# Side-chain edits to a nanobody against serine O-acetyltransferase

A surface that mixes charged side chains, nonpolar patches and exposed backbone poses a chemical problem: a binder must cover the nonpolar parts without leaving polar groups buried and unpaired. The site studied here, on serine O-acetyltransferase from Aquabacterium, is such a surface. All structures and binding effects were computed rather than measured, and they may be mistaken.

Target sequence: MSWAEVVAADLRANWGQGGWRGFVSAMLYHPGFSAVFHHRVAQAMWARGHKRIAQVLCKRNVVRTGCHLHLDARIGPGLSLPHPVGVVVGSGVVIGEGVTLYQNVTLGRGRGRSHYPFIEDRVVVYPQSVIAGGVRVGSGATIGACCLVMDDVPAGAVVRGRASSVPGPGLADMDGHATPH

Starting nanobody: QVQLVESGGGSVQAGGSLRLSCAASGSLSSNAPKAWFRQAPGKGREGVAVIGDDTYYADAVKGRFTISQDNAKNTLYLQMNSLKPEDTAMYYCAATSFSLPVEYGLRPYLYDYWGQGTQVTVSS

The two are predicted to dock like this:
């Protein structure tokens, strides 16, 4: 896949209109696409040996979008960032094709040599979730909001966070006694 | 900088064998992941084989192709046996300075360095 084909996939993932007009519109109005595109440019500079330029572009992207996509991350085509604010993709993280990351998602490596998450294709990670360490999240899995993921997730699995709830009237009445805690 | 140069391509009859070589130059660690990719006309670039801590193969080539490397010569090899007409493609070697599990290594976007390719043509 050429660099241009990767950018086109990113555009399709973040914006509804393709082509040059879609590109210009998404750059002007979609901060998620803007964050991904600037990351693609920074990595291209890095690969061509322009390491200082790449680092400056990466830092400026953080300032512009609130999104930190580390230069050492490997990000597949079609990354969707509906709300890039607070997204952190750490050093050494590998992301597959067509992944979606919502706001305030952290993909963080573990301590030591290289314990970084591998996020397979078409995974969706909902807001405020943290995936940490040498975790593999299988293709098509869904990570619900406010999850801490520190173990492998099977393909297609749904990891649910704990939602706040109010006990049902009958259950609360029957329980009469205070819930433990 | 890392430079990769493929050789060993050519034409062969179905059922035949070819051995591709990829000479690496520059500063690339001997345990850096390396791979072979191929691109048929009108198709996307697809992963063929990866070598790192272990080896990994695309399903279409398992049992027929073998990836290997000679770290002393900084050379990557692809032994292709029992060739089929559908193996006809431009073959590329690729490398990255990043560690990765080999089962993910068939994905082109993981590789920083690419050769110019060598043509393999398999006649029926």

Residues are numbered sequentially along each chain, not by an antibody scheme. The starting nanobody met the target through its CDR3 loop, where all edits lay unless noted. Each design was made from, and compared with, the best one so far, called the baseline.

## Design 1: Y109->Q/L110->D/D112->E

Binder Y109 lay against the target's I75, G76, P77, I95 and G96 and hydrogen-bonded to the I95 backbone. L110 contacted target R74 and V94, and D112 formed a salt bridge with R74.

Predicted binding was weaker, and the edits were dropped. The variant could not be placed reliably. Putting polar side chains on largely nonpolar contacts may have been costly, but no edit was isolated.

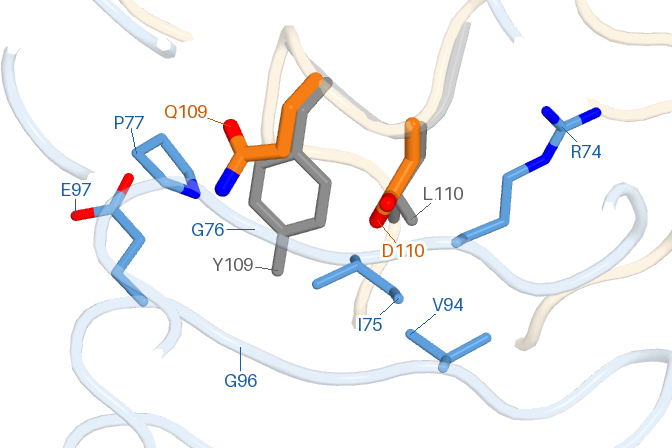
Y109->Q/L110->D overlaid on the earlier pose near target R74, P77 and V94, with old side chains gray, new ones orange and target residues blue. Each close-up shows one of several predicted models, with close polar atoms joined by dashes; the text counts only contacts that most of the models share.

## Design 2: Y104->E

Binder Y104 rested on target F118, E120 and R136, with a hydrogen bond to E120.

The edit weakened predicted binding and was not kept. No dependable pose emerged. Although glutamate could pair with R136, it may have been repelled by E120 and poorly suited to the F118 ring.

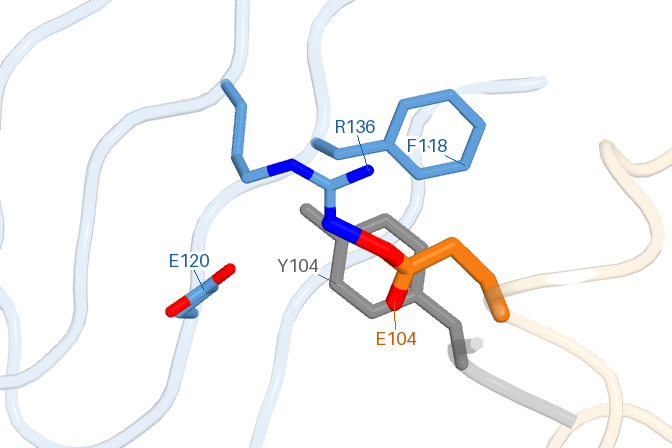
Y104->E beside target F118, E120 and R136.

## Design 3: R107->Y

Binder R107 formed a salt bridge with target D121.

With tyrosine, predicted binding was weaker and the pose uncertain, so the baseline stood. A neutral ring cannot replace that ion pair, which probably explains the loss.

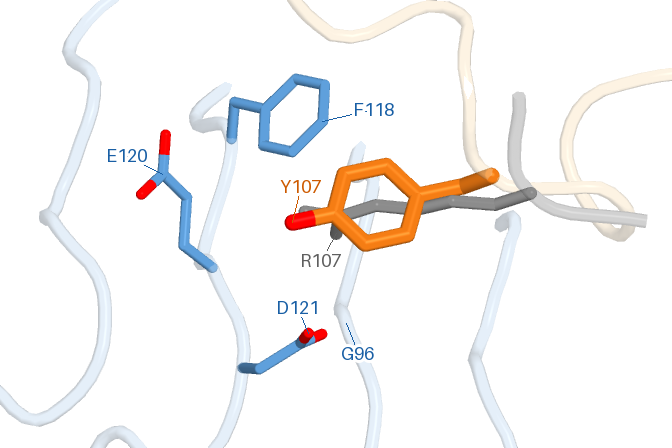
R107->Y near target F118, E120 and D121.

## Design 4: P101->I/Y109->N/L110->R

Binder P101 grazed target F118 and R136, Y109 covered the stretch from I75 to P77, and L110 met R74 and V94.

This combination was also predicted to bind more weakly and was discarded. Its placement was unresolved. Asparagine offers little nonpolar surface, and arginine would bring a like charge toward target R74; either could have contributed.

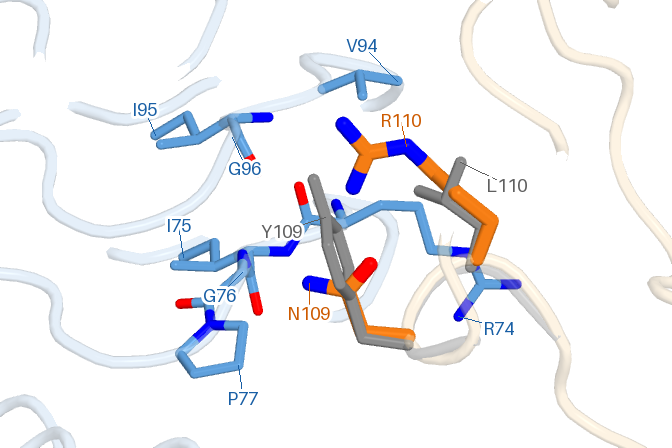
Y109->N/L110->R overlaid on the earlier pose near target R74, P77 and V94.

## Design 5: T96->I/S99->Y/Y104->H

Binder T96 hydrogen-bonded to target R74, S99 had no stable contact, and Y104 lay on F118, E120 and R136.

Weaker predicted binding left the baseline unchanged. No trustworthy pose was found. Isoleucine lacks the hydroxyl that threonine offered R74, a plausible cost that could not be separated from the other edits.

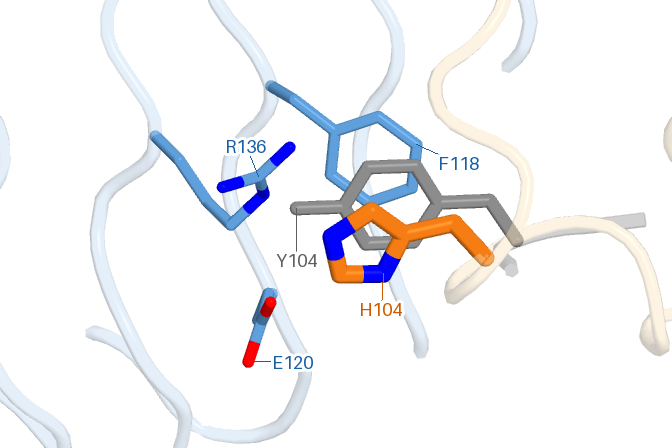
Y104->H beside target F118, E120 and R136.

## Design 6: P101->F/R107->H/Y109->V

Binder P101 sat at the edge of target F118 and R136, R107 paired with D121, and Y109 spanned the patch around G76 and P77.

Predicted binding was weaker, and none of the edits was retained. The pose was again indeterminate. Mostly neutral histidine would be a poor partner for D121, and valine may be too short to cover the patch.

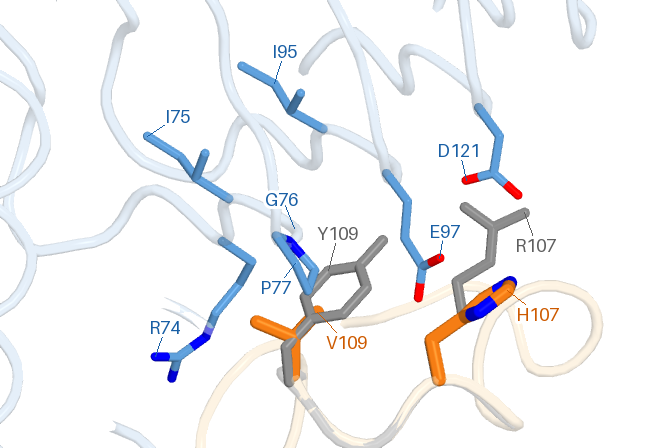
R107->H/Y109->V overlaid on the earlier pose near target I75, P77 and D121.

## Design 7: S97->P

Binder S97 made no persistent contact with the target.

Predicted binding became stronger, and this design became the baseline. P97 made no lasting contact either, so contacts did not explain the gain. Proline may have favored a useful loop shape.

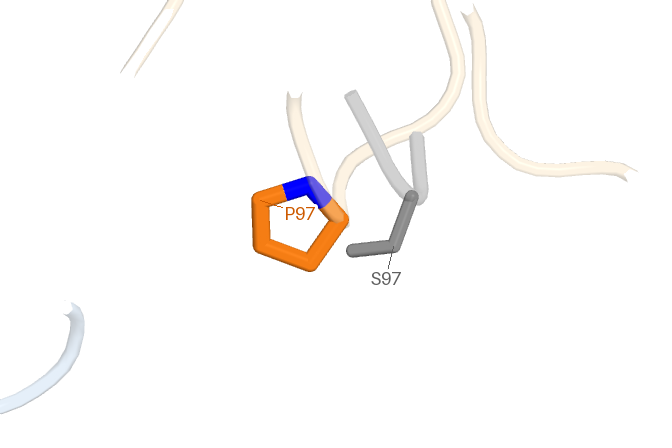
S97->P, with no target residue close enough to be drawn.

## Design 8: P97->W/F98->S/Y109->F

Binder P97 was free of the target, while F98 contacted target W46, D72 and R74. Y109 lay on target I75, G76, P77, G96 and E97.

Together the edits gave stronger predicted binding and were carried forward. W97 reached the target helix at Q43, W46 and A47, along with L71 and D72, whereas S98 only brushed D72 and R74. F109 kept most of the tyrosine's contacts, and binder R107 gained a salt bridge with target E97. The broad indole plausibly supplied new buried surface, with serine making room, though individual contributions were unknown.

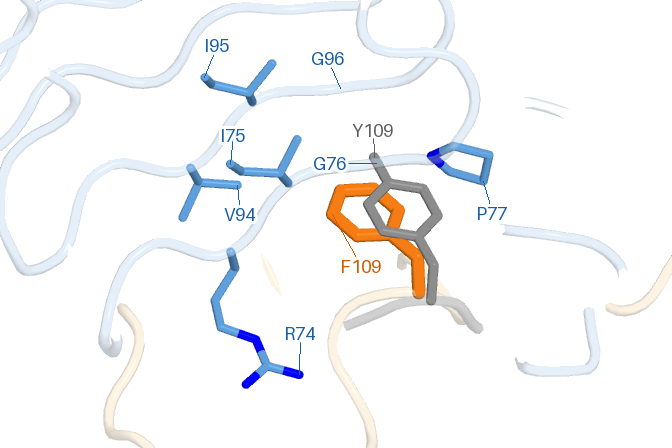
Y109->F against target I75, G76, P77 and G96.

## Design 9: L100->G/Y104->G/L110->V

Binder L100 had no regular partner, and Y104 now contacted target V94, F118 and R136. L110 lay against target R74 and hydrogen-bonded to it through the backbone.

The smaller residues strengthened predicted binding and formed the new baseline. G100 lightly met target G92 and Y116, G104 skimmed V94 and F118, and V110 stayed on R74. Binder T96 regained its hydrogen bond to R74, W97 added contact with R74, and S98 settled against D72. Less bulk, or glycine's backbone freedom, may have let the loop seat better.

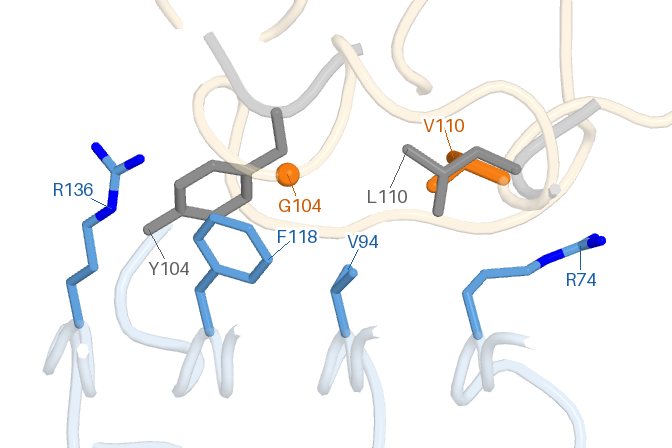
Y104->G/L110->V near target R74, V94, F118 and R136.

## Design 10: P101->V/G104->W/D112->Y

Binder P101 now rested on target V94, Y116 and F118, and G104 made only marginal contact. D112 touched target A47 and paired with R74.

Predicted binding was far weaker, and the baseline was retained. W104 reached F118 and R136, but V101 left the proline's patch and merely grazed G92. Y112 kept A47 without the salt bridge. Binder W97 and S98 gained hydrogen bonds to D72, while W97 lost its close fit against L71 and D72. The lost proline contacts, the lost ion pair and bulk at 104 were all plausible causes.

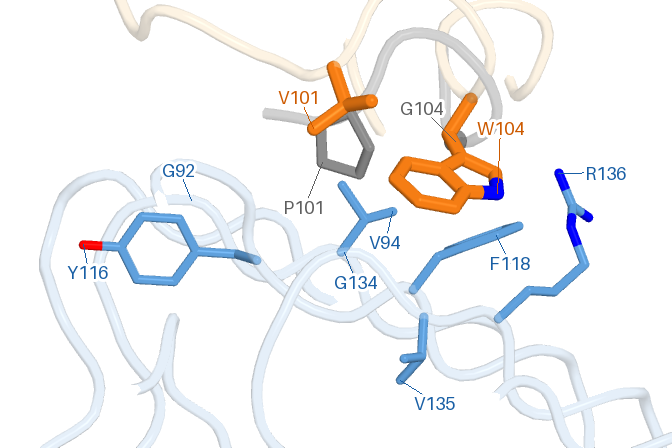
P101->V/G104->W near target V94, Y116, F118 and R136.

## Design 11: G104->L

Binder G104 lay just within reach of target V94 and F118.

This edit alone made predicted binding much weaker and was rejected. L104 contacted both residues more fully, yet binder R107 lost its salt bridge with target E97. A side chain here probably disturbed a loop arrangement that glycine allowed, outweighing the added nonpolar contact.

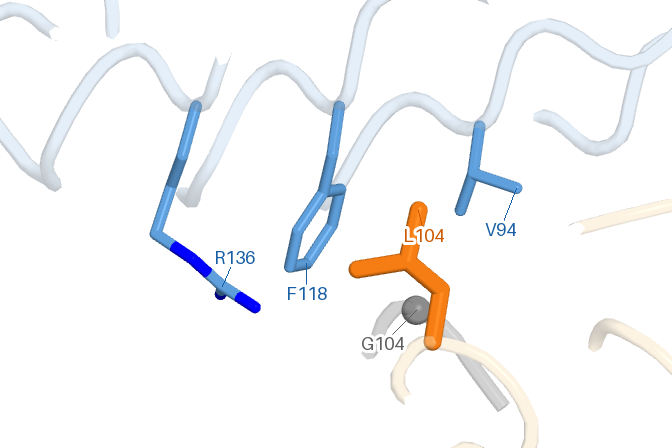
G104->L beside target V94, F118 and R136.

## Design 12: Y56->D/W97->F/G100->L

Binder Y56, in CDR2, grazed target R136. W97 contacted Q43, W46, A47, L71, D72 and R74, and G100 lay near G92 and Y116.

Predicted binding was about the same, so the baseline stayed. D56 had no stable partner, F97 kept only W46, A47 and R74, and L100 reached D72, S91 and Y116. Binder S98 lost its D72 contact and R74 hydrogen bond, and P101 lost V94. The leucine's new contacts may have offset these losses.

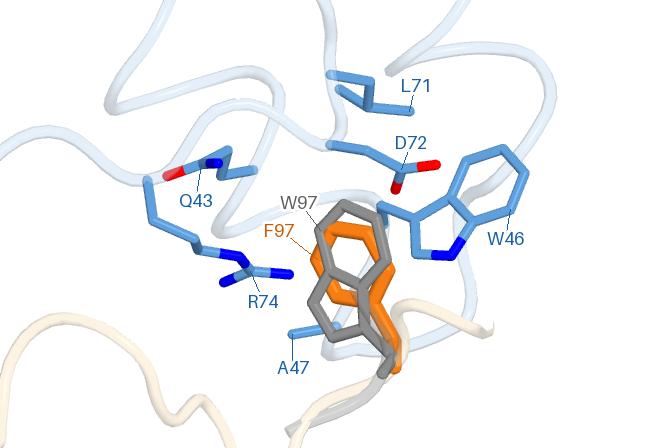
W97->F near target Q43, W46, A47 and R74.

## Design 13: N31->D

Binder N31, in CDR1, did not consistently touch the target.

Predicted binding was essentially unchanged, and the edit was not adopted. D31 likewise found no lasting partner, so its charge probably mattered little.

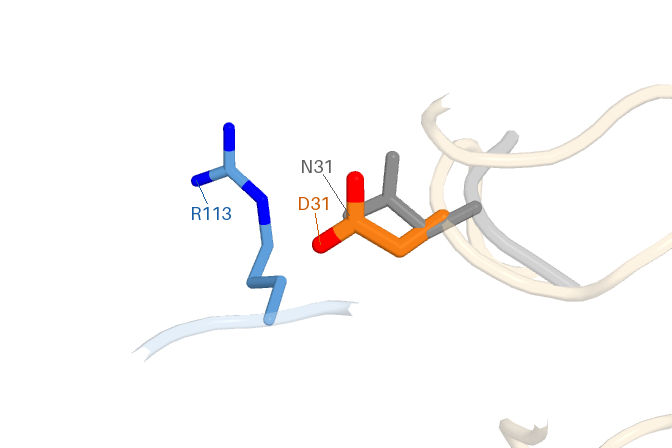
N31->D with target R113.

## Design 14: P33->L

Binder P33, also in CDR1, had no sustained target contact.

Stronger predicted binding made this the baseline. L33 stayed off the target, but binder W97 exchanged its close fit against L71 and D72 for a hydrogen bond to D72. S98 gained a hydrogen bond to the D72 backbone and contact with R74. The effect was presumably indirect, perhaps through the positioning of CDR3.

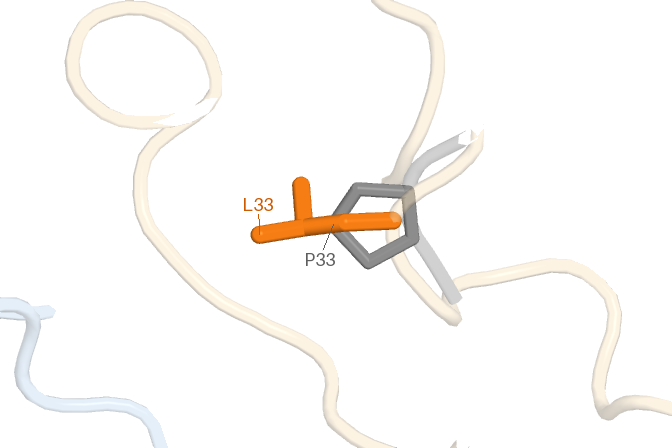
P33->L, with no target residue near enough to be shown.

## Design 15: V110->Y

Binder V110 lay against target R74 and made a backbone hydrogen bond to it.

Tyrosine weakened predicted binding sharply and was not kept. Y110 contacted R74 and V94, but the backbone hydrogen bond disappeared, as did that from binder T96 to R74. W97 regained L71 and D72 contact while losing Q43 and its D72 hydrogen bond. The ring probably crowded the network around R74 more than leucine or valine had.

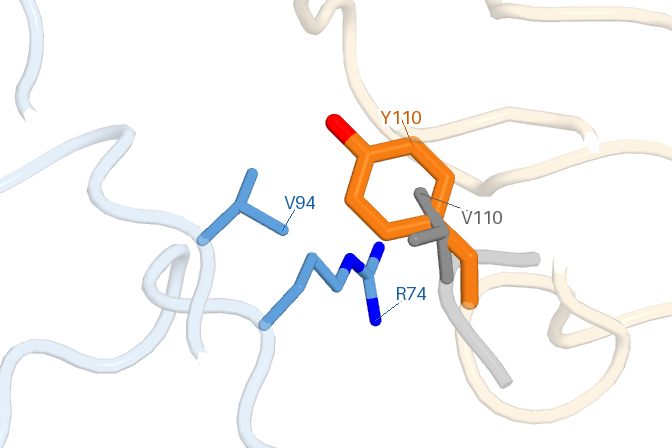
V110->Y beside target R74 and V94.

## The resulting interface

Design 14 was the best overall, with a confidently modelled interface and far stronger predicted binding than the start. It carried P33->L/S97->W/F98->S/L100->G/Y104->G/Y109->F/L110->V.

Final sequence: QVQLVESGGGSVQAGGSLRLSCAASGSLSSNALKAWFRQAPGKGREGVAVIGDDTYYADAVKGRFTISQDNAKNTLYLQMNSLKPEDTAMYYCAATWSSGPVEGGLRPFVYDYWGQGTQVTVSS

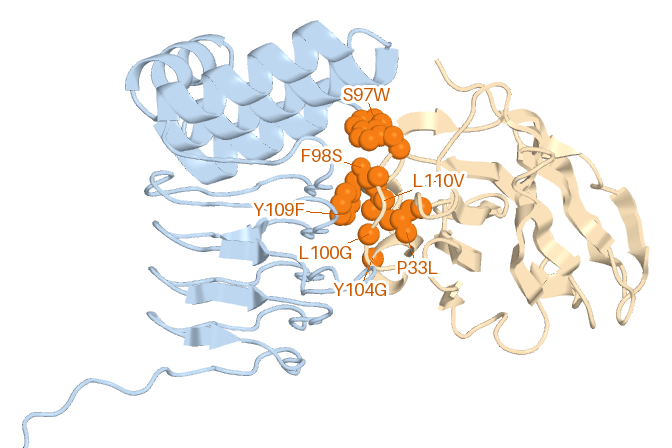
The final complex, with the target pale blue, the binder pale orange and side chains that differ from the start as orange spheres.

The predictions favored a CDR3 organized around target R74, with hydrogen bonds from binder T96, S98 and the V110 backbone, and a salt bridge from D112. Binder R107 supplied the positive charge for target E97 and D121.

Aromatic rings suited two places: binder 97, on the helix at target W46 and A47, and binder 109, over target I75 to P77 and V94 to G96. Tryptophan was retained at 97, although phenylalanine was tolerated alongside other edits, and 109 did not need a hydroxyl. Binder P101 covered target V94, Y116 and F118, supported by S99 on Y116 and E103 on F118, while Y113 hydrogen-bonded to the A47 backbone. Away from the interface, leucine was preferred to proline at binder 33.

The predictions argued against replacing G104 with a bulky residue, putting tyrosine at 110, or removing the charge at 107. Designs with small or polar residues at 109 also fared poorly, though always with accompanying edits. Added contact was not favored when it came at the expense of the loop's hydrogen bonds and salt bridges.